Designing a minibinder against methylated-DNA--protein-cysteine methyltransferase

The target was methylated-DNA--protein-cysteine methyltransferase from Rhodospirillales, or possibly one domain of it.

Target sequence: MSLIAYNSPVGPLTLFEENGAIVAVEWGWPPESPEPPAPVLEEACRQLEAYFNGSRRDFDLPLAPLGTAFQRKVWAALAAIPYGAVRSYGALAQELGTAPRALGGACGRNPIPIIVPCHRVLGADGRLGGYSGMDGIDTKRFLLRLEGVLD

Starting binder sequence: MSFWEKLRELAKKKPEVAALRAQLLSYAEEIKAMKPEFDPNRDESPDNEEDEELEEYLRKRGYSEKEIAYFLSLIRRFFRLKEILKRMIAEQ

This is the structural model for those sequences.
Amino acid sequence: MSLIAYNSPVGPLTLFEENGAIVAVEWGWPPESPEPPAPVLEEACRQLEAYFNGSRRDFDLPLAPLGTAFQRKVWAALAAIPYGAVRSYGALAQELGTAPRALGGACGRNPIPIIVPCHRVLGADGRLGGYSGMDGIDTKRFLLRLEGVLD
Amino acid sequence: MSFWEKLRELAKKKPEVAALRAQLLSYAEEIKAMKPEFDPNRDESPDNEEDEELEEYLRKRGYSEKEIAYFLSLIRRFFRLKEILKRMIAEQ
């Protein structure tokens, strides 16, 4: 397993790689890296830079998020939500044949935020989700503004 | 050797691991401030049923829904980072 630090507009990120695939993105990491990054991590940083500067809308990276079969099913459905589009928790839960609370739990456990776009799921009334915590809501709002969903 | 002993030894060798260890300990302290019974030695992340029990525990103590959501986020971050560090240790 290797890692790279990336300074993003939403704060420092740490990307983790295992066996040539991205396995996690963590928040709040110092930018120093003592090792040469694995090639997939360098590519992930290039794509994140292009996403944040507005020149890329879709990520094309090998992902291996660790989770249950149900969690991976939810995360695959999140990955299918296009840039600038949103889904409700209720509608997505109905499509996947599950309850909204089970869906919300899986969304909250997304190990690869930004790249797997859990920020594109909203409450039925358009609320960002009051259970995310204050830093999480600010980040979600930023990403939705970047994508043109919010003003 | 325990997870924490292995982590401390690896952190001496790798500055990035030292920073991740400090972050893991910071999560544990913040979690204990809201739930002193929290056991940082536990290996498994809470499941959905256990999340509901934690929510009820905190509601009974007067925490707001925003504070409860933040607490669950801390729990998830702690166990995710711990799993990453276990894999880094296992690669040694």

All structures and effects on binding described here were computed, so they are plausible estimates and not measurements.

The first candidate carried the binder swaps L20K and E52S. One would expect it to bind more weakly than the starting design, which served as the reference. In that design, binder L20 on helix 2 rested against target F16, and binder E52 on helix 3 formed a salt bridge with target R101. The candidate could not be placed reliably on the target, so its contacts were unknown. A charge beside an aromatic ring and the removal of an acid beside an arginine were both plausible costs.

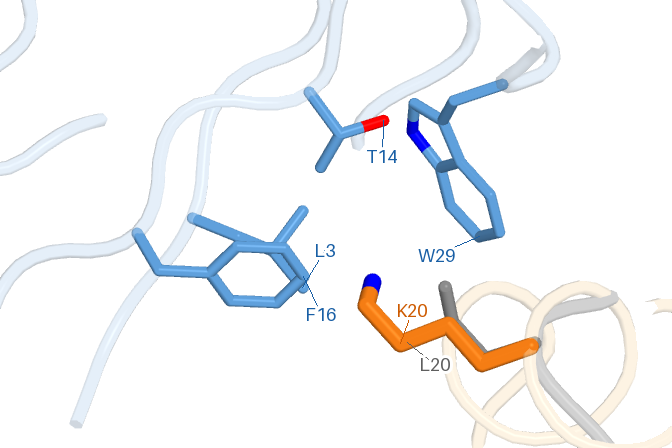
Binder swap L20K, overlaid on the starting pose, with the old side chain in gray, the new one in orange and target L3, T14, F16 and W29 in blue. In every panel, a dashed line is a polar contact in that particular model; the description keeps to bonds found in a majority of the models.

Next came P46E with Y70K: a far better binder, by prediction. In a binder loop, P46 had made a backbone hydrogen bond to target R109, whereas E46 lay against target T68. On binder helix 4, Y70 had touched target G133, whereas K70 had no lasting partner. Elsewhere, binder E44 gained a salt bridge with target R109, binder N48 a hydrogen bond to the backbone of target R101, and binder M88 contact with target F16. The binder may have settled into a better fit, though neither swap could be credited alone. This candidate became the reference.

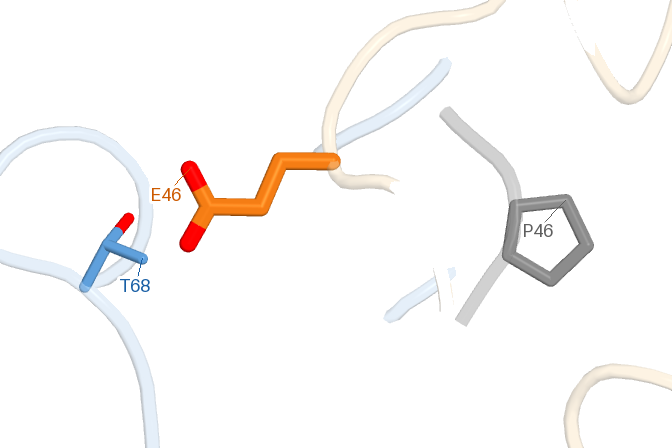
Binder swap P46E beside target T68, with the old binder overlaid on the new pose.

The D51Y candidate was predicted to be affinity-lowering and was dropped. On binder helix 3, D51 had formed a salt bridge with target R109. Tyrosine still lay against that arginine but offered no negative charge. Since this swap came alone, it suggested that the small, acidic aspartate suited the site better than an aromatic ring did.

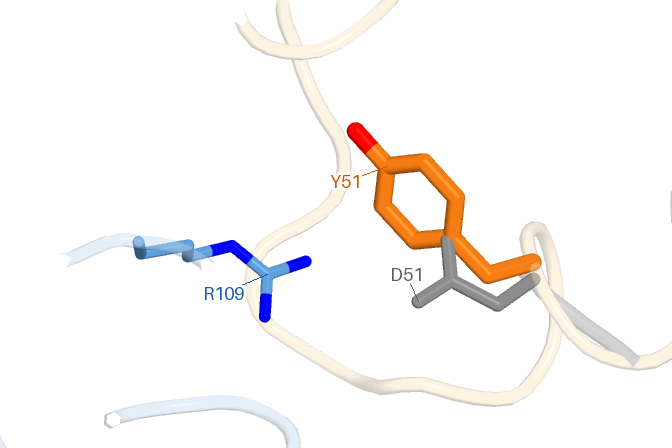
Binder swap D51Y beside target R109.

With E52Q and R77F, the modelled interaction was greatly weakened, and the reference stood. Binder E52 had paired with target R101, and binder R77 on helix 4 had leaned on target W27. No dependable arrangement of the new complex emerged. Glutamine keeps the reach of glutamate without its charge, while phenylalanine replaces a flexible, charged chain with a rigid ring, and either difference could have mattered.

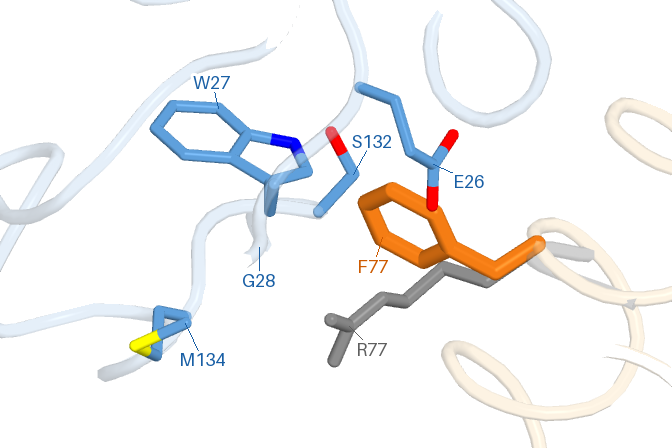
Binder swap R77F, overlaid on the reference pose, with target E26, W27, G28, S132 and M134.

Combining R77P and I84T was predicted to strongly disfavor complex formation, and neither was kept. Both sat on binder helix 4, where R77 had met target W27 and I84 had covered target F16 and A24. The candidate's position on the target was uncertain. Proline lacks the backbone hydrogen that a helix uses for bonding and may have distorted this one, while threonine put a smaller, polar group at a hydrophobic contact.

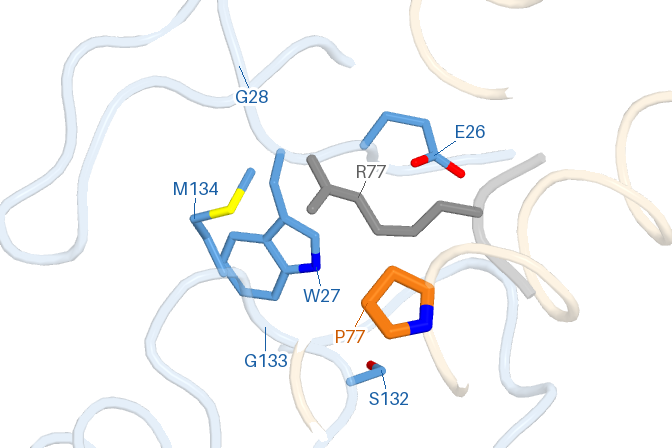
Binder swap R77P with target E26, W27, G28, S132, G133 and M134.

The candidate with D51W and E91I would be expected to bind much more weakly than the reference, and it was set aside. Binder W51 lay against target R109 in place of the salt bridge. Near the end of binder helix 4, I91 still touched target M1 but lacked the hydrogen bond that E91 had made to its backbone. These polar losses apparently outweighed any relief from removing an acid near target E18. A new backbone hydrogen bond from binder S45 to target R109, and contact between binder S73 and target S132, did not rescue the design.

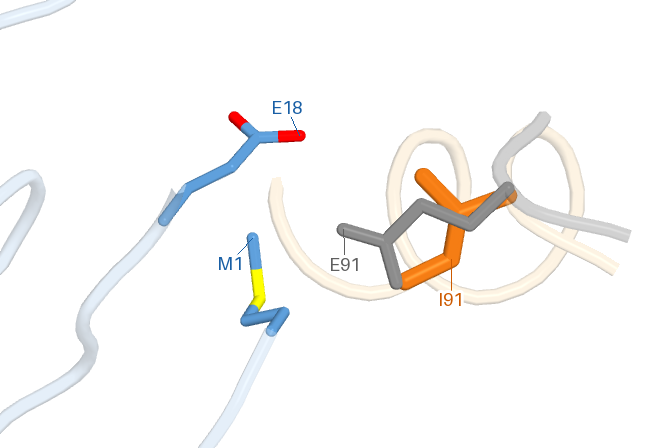
Binder swap E91I beside target M1 and E18.

Then came R76Y alone: a better binder in the prediction. On binder helix 4, R76 had touched target G108 while holding its positive charge near target R109. Tyrosine rested against both. It probably helped by removing the repulsion and laying a flat ring over the surface that glycine leaves open. Binder N48 also gained contact with target A102, and binder I84 with target M1. The swap was carried forward into the reference.

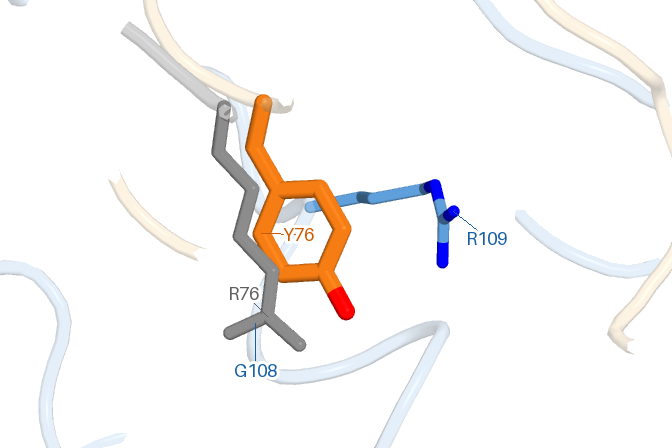
Binder swap R76Y beside target G108 and R109.

The candidate with L20V and E46P was computed to be affinity-enhancing and became the reference. Binder V20 met target F16 as leucine had, and binder L81 now joined it there. The restored binder P46 gave up target T68 and recovered its backbone hydrogen bond to target R109. That arginine gained a hydrogen bond from binder N48 and lost its salt bridge with binder E44. Binder N48 also left target A102, and binder R80 lost its hydrogen bond to the backbone of target N110.

Proline may have steadied the loop beside target R109, although the swaps were not separated. The result also suggested that the earlier gain had not required binder E46, which pointed toward Y70K without proving its role.

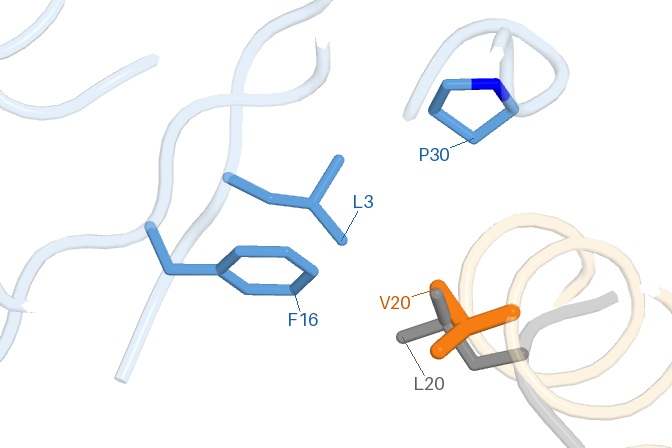
Binder swap L20V with target L3, F16 and P30.

In the candidate carrying Y76Q and R80F, the predicted interaction was much weaker, and both swaps were discarded. On binder helix 4, Y76 had covered target G108 and R109, while R80 had formed a salt bridge with target E26 and rested on target P111. The candidate gave no trustworthy placement. Losing the ring at one site or the complementary charge at the other could have been responsible.

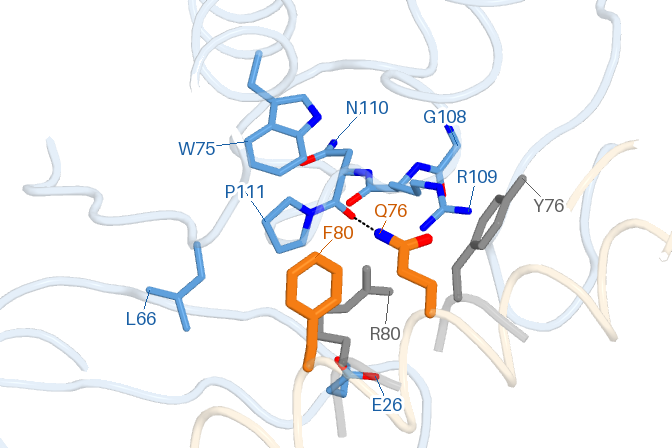
Binder swaps R80F and Y76Q with target E26, L66, W75, G108, R109, N110 and P111.

Together, P15G and A19V on binder helix 2 likely disfavored complex formation, according to the prediction, so the reference stayed. Neither proline nor glycine at binder position 15 held a steady contact, and binder V19 touched target P31 just as alanine had. The contacts did not explain the decline. Glycine adds flexibility and valine favors helices less than alanine does, so a less stable helix was one possibility.

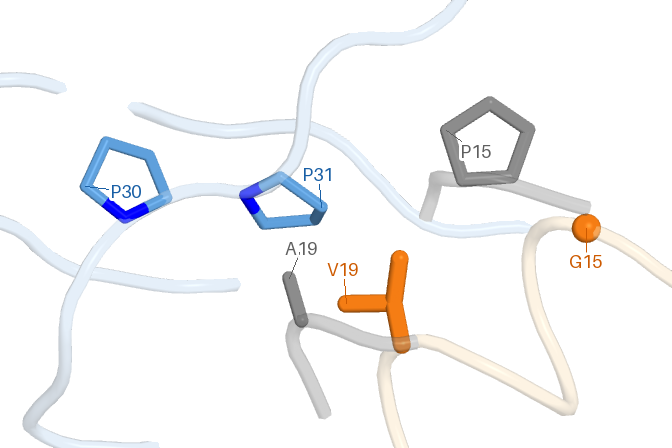
Binder swaps A19V and P15G with target P30 and P31.

For E16F with E52L, one would expect looser binding than for the reference, and the pair was not retained. On binder helix 2, E16 had touched target L3 and S33, whereas F16 touched target L3 and P34. Binder L52 stayed against target R101 but could not form the salt bridge. That loss was a plausible cost, though not an isolated one, and a new hydrogen bond from binder Y27 to target E26 did not make up the difference.

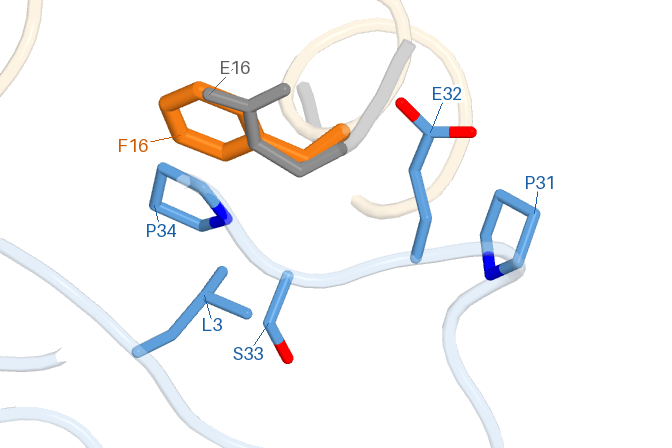
Binder swap E16F with target L3, P31, E32, S33 and P34.

Another candidate paired P15R with D51E: a far worse binder, as modelled, which left the reference unchanged. Binder R15 only grazed target S33 and E35, where proline had had no stable partner. Binder E51 kept the salt bridge with target R109, but binder N48 lost its hydrogen bond to that residue. Meanwhile, binder K12 reached target E35, and binder K13 hydrogen-bonded to the backbone of target M1. The longer acid may have disturbed the geometry around the target arginine, or replacing the proline may have altered binder helix 2.

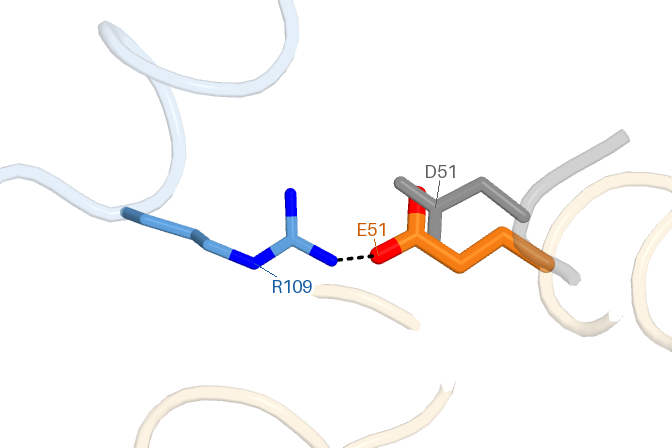
Binder swap D51E beside target R109.

The candidate with E52D and R87K was predicted to lower affinity and was dropped. Binder D52 still paired with target R101. On binder helix 4, K87 kept the arginine's contacts with target M1, E18 and L66, including the salt bridge to E18. The unchanged partners offered no explanation, although the shorter side chains might have met them at less favorable distances or angles.

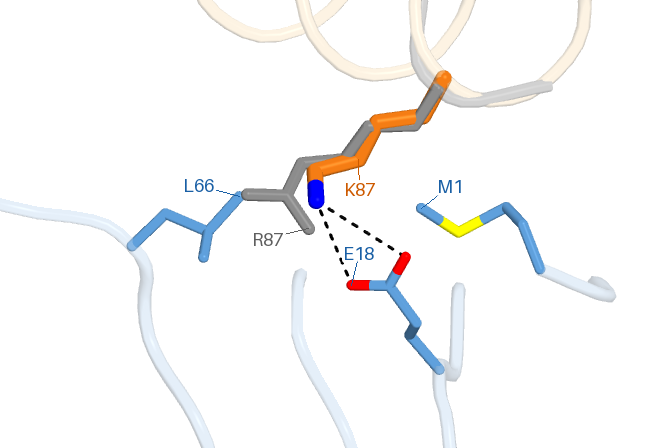
Binder swap R87K with target M1, E18 and L66.

With V20L and I75L, the computed interaction was roughly preserved, and the reference was kept. Binder position 20 met target F16 with either side chain, and position 75 on binder helix 4 had no consistent contact in either form. Binder Q23 gained a hydrogen bond to the backbone of target W27, and binder Y27 one to target E26. Binder N48 exchanged its bond to target R109 for contact with target A102, and binder L81 left target F16. These shifts may have cancelled out, and both valine and leucine seemed acceptable at binder position 20.

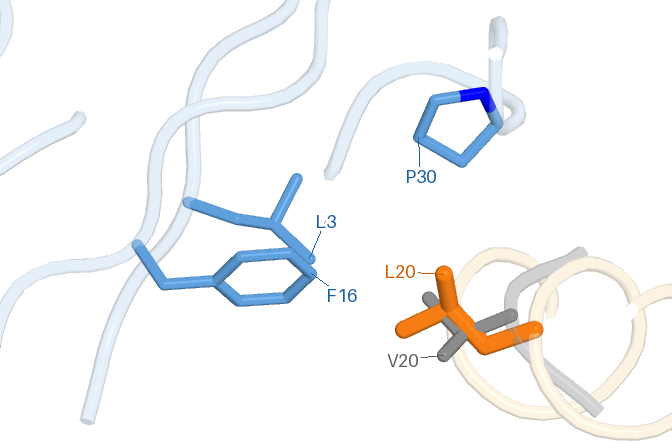
Binder swap V20L with target L3, F16 and P30.

The swaps P15I and D47K were predicted to disfavor complex formation and were not adopted. Binder I15 brushed target P31, where proline had made no lasting contact. In the binder loop, D47 had scarcely reached target R109, while K47 made a backbone hydrogen bond to it. Binder K12 also met target E35, and hydrogen bonds appeared from binder Y27 to target E26 and from binder N48 to the backbone of target A102. These gains did not account for the result. A positive charge near target R109, or the loss of the proline, may have cost more than they supplied.

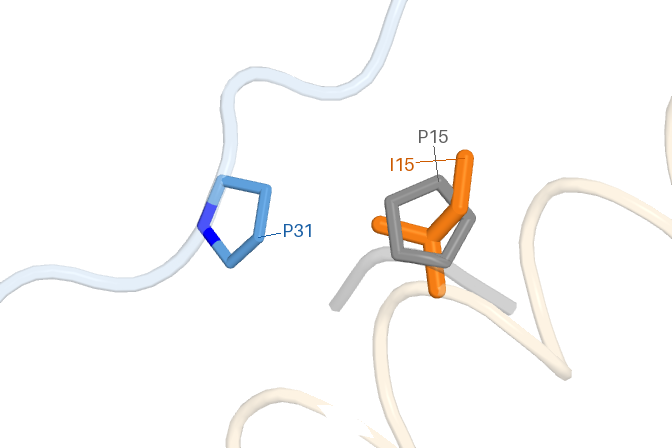
Binder swap P15I beside target P31.

One would expect the E16H candidate to bind about as tightly as the reference, which it did not replace. Binder H16 kept the glutamate's contacts with target L3 and S33 and added target P34. This position on binder helix 2 therefore seemed not to need a negative charge.

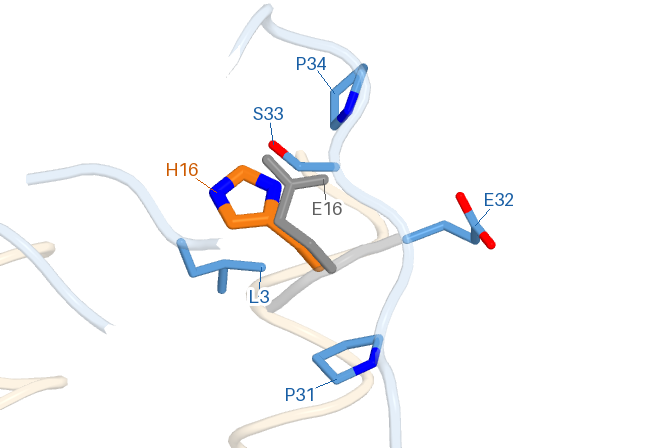
Binder swap E16H with target L3, P31, E32, S33 and P34.

The best design overall carried L20V, Y70K and R76Y, with binder position 46 returned to proline. It was predicted to bind far better than the start, and its interface was modelled with confidence.

Final binder sequence: MSFWEKLRELAKKKPEVAAVRAQLLSYAEEIKAMKPEFDPNRDESPDNEEDEELEEYLRKRGYSEKEIAKFLSLIYRFFRLKEILKRMIAEQ

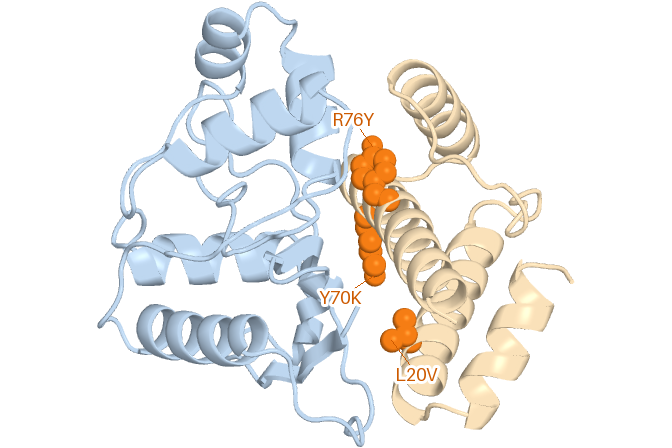
The whole final complex, with the target in pale blue, the binder in pale orange and the side chains that differ from the start as orange spheres.

Taken together, the predictions favored a binder that met the target's arginines with acids. Binder D51 paired with target R109, supported by hydrogen bonds from binder P46 and N48, while binder E52 and E55 paired with target R101. Aspartate at 51 and glutamate at 52 were the safest choices, since every candidate that replaced either fared worse, even with the charge conserved, though most carried a second swap. Beside target G108 and R109, tyrosine was preferred to arginine at binder position 76.

The favored design also surrounded target F16 with hydrophobic side chains from binder V20, L81, I84 and M88. Long, charged side chains lined the rest of the contact along binder helix 4, with R77 on target W27, R80 paired with target E26, R87 paired with target E18, and E91 bonded to the backbone of target M1. Binder position 70 needed no direct contact, position 16 tolerated histidine, and position 20 appeared to accept leucine.

The predictions argued most directly against an aromatic ring at binder position 51. With less certainty, because the swaps came in pairs, they also discouraged a charged or polar residue facing target F16, a proline within binder helix 4, lysine at binder position 47, and the replacement of binder P15 or R80.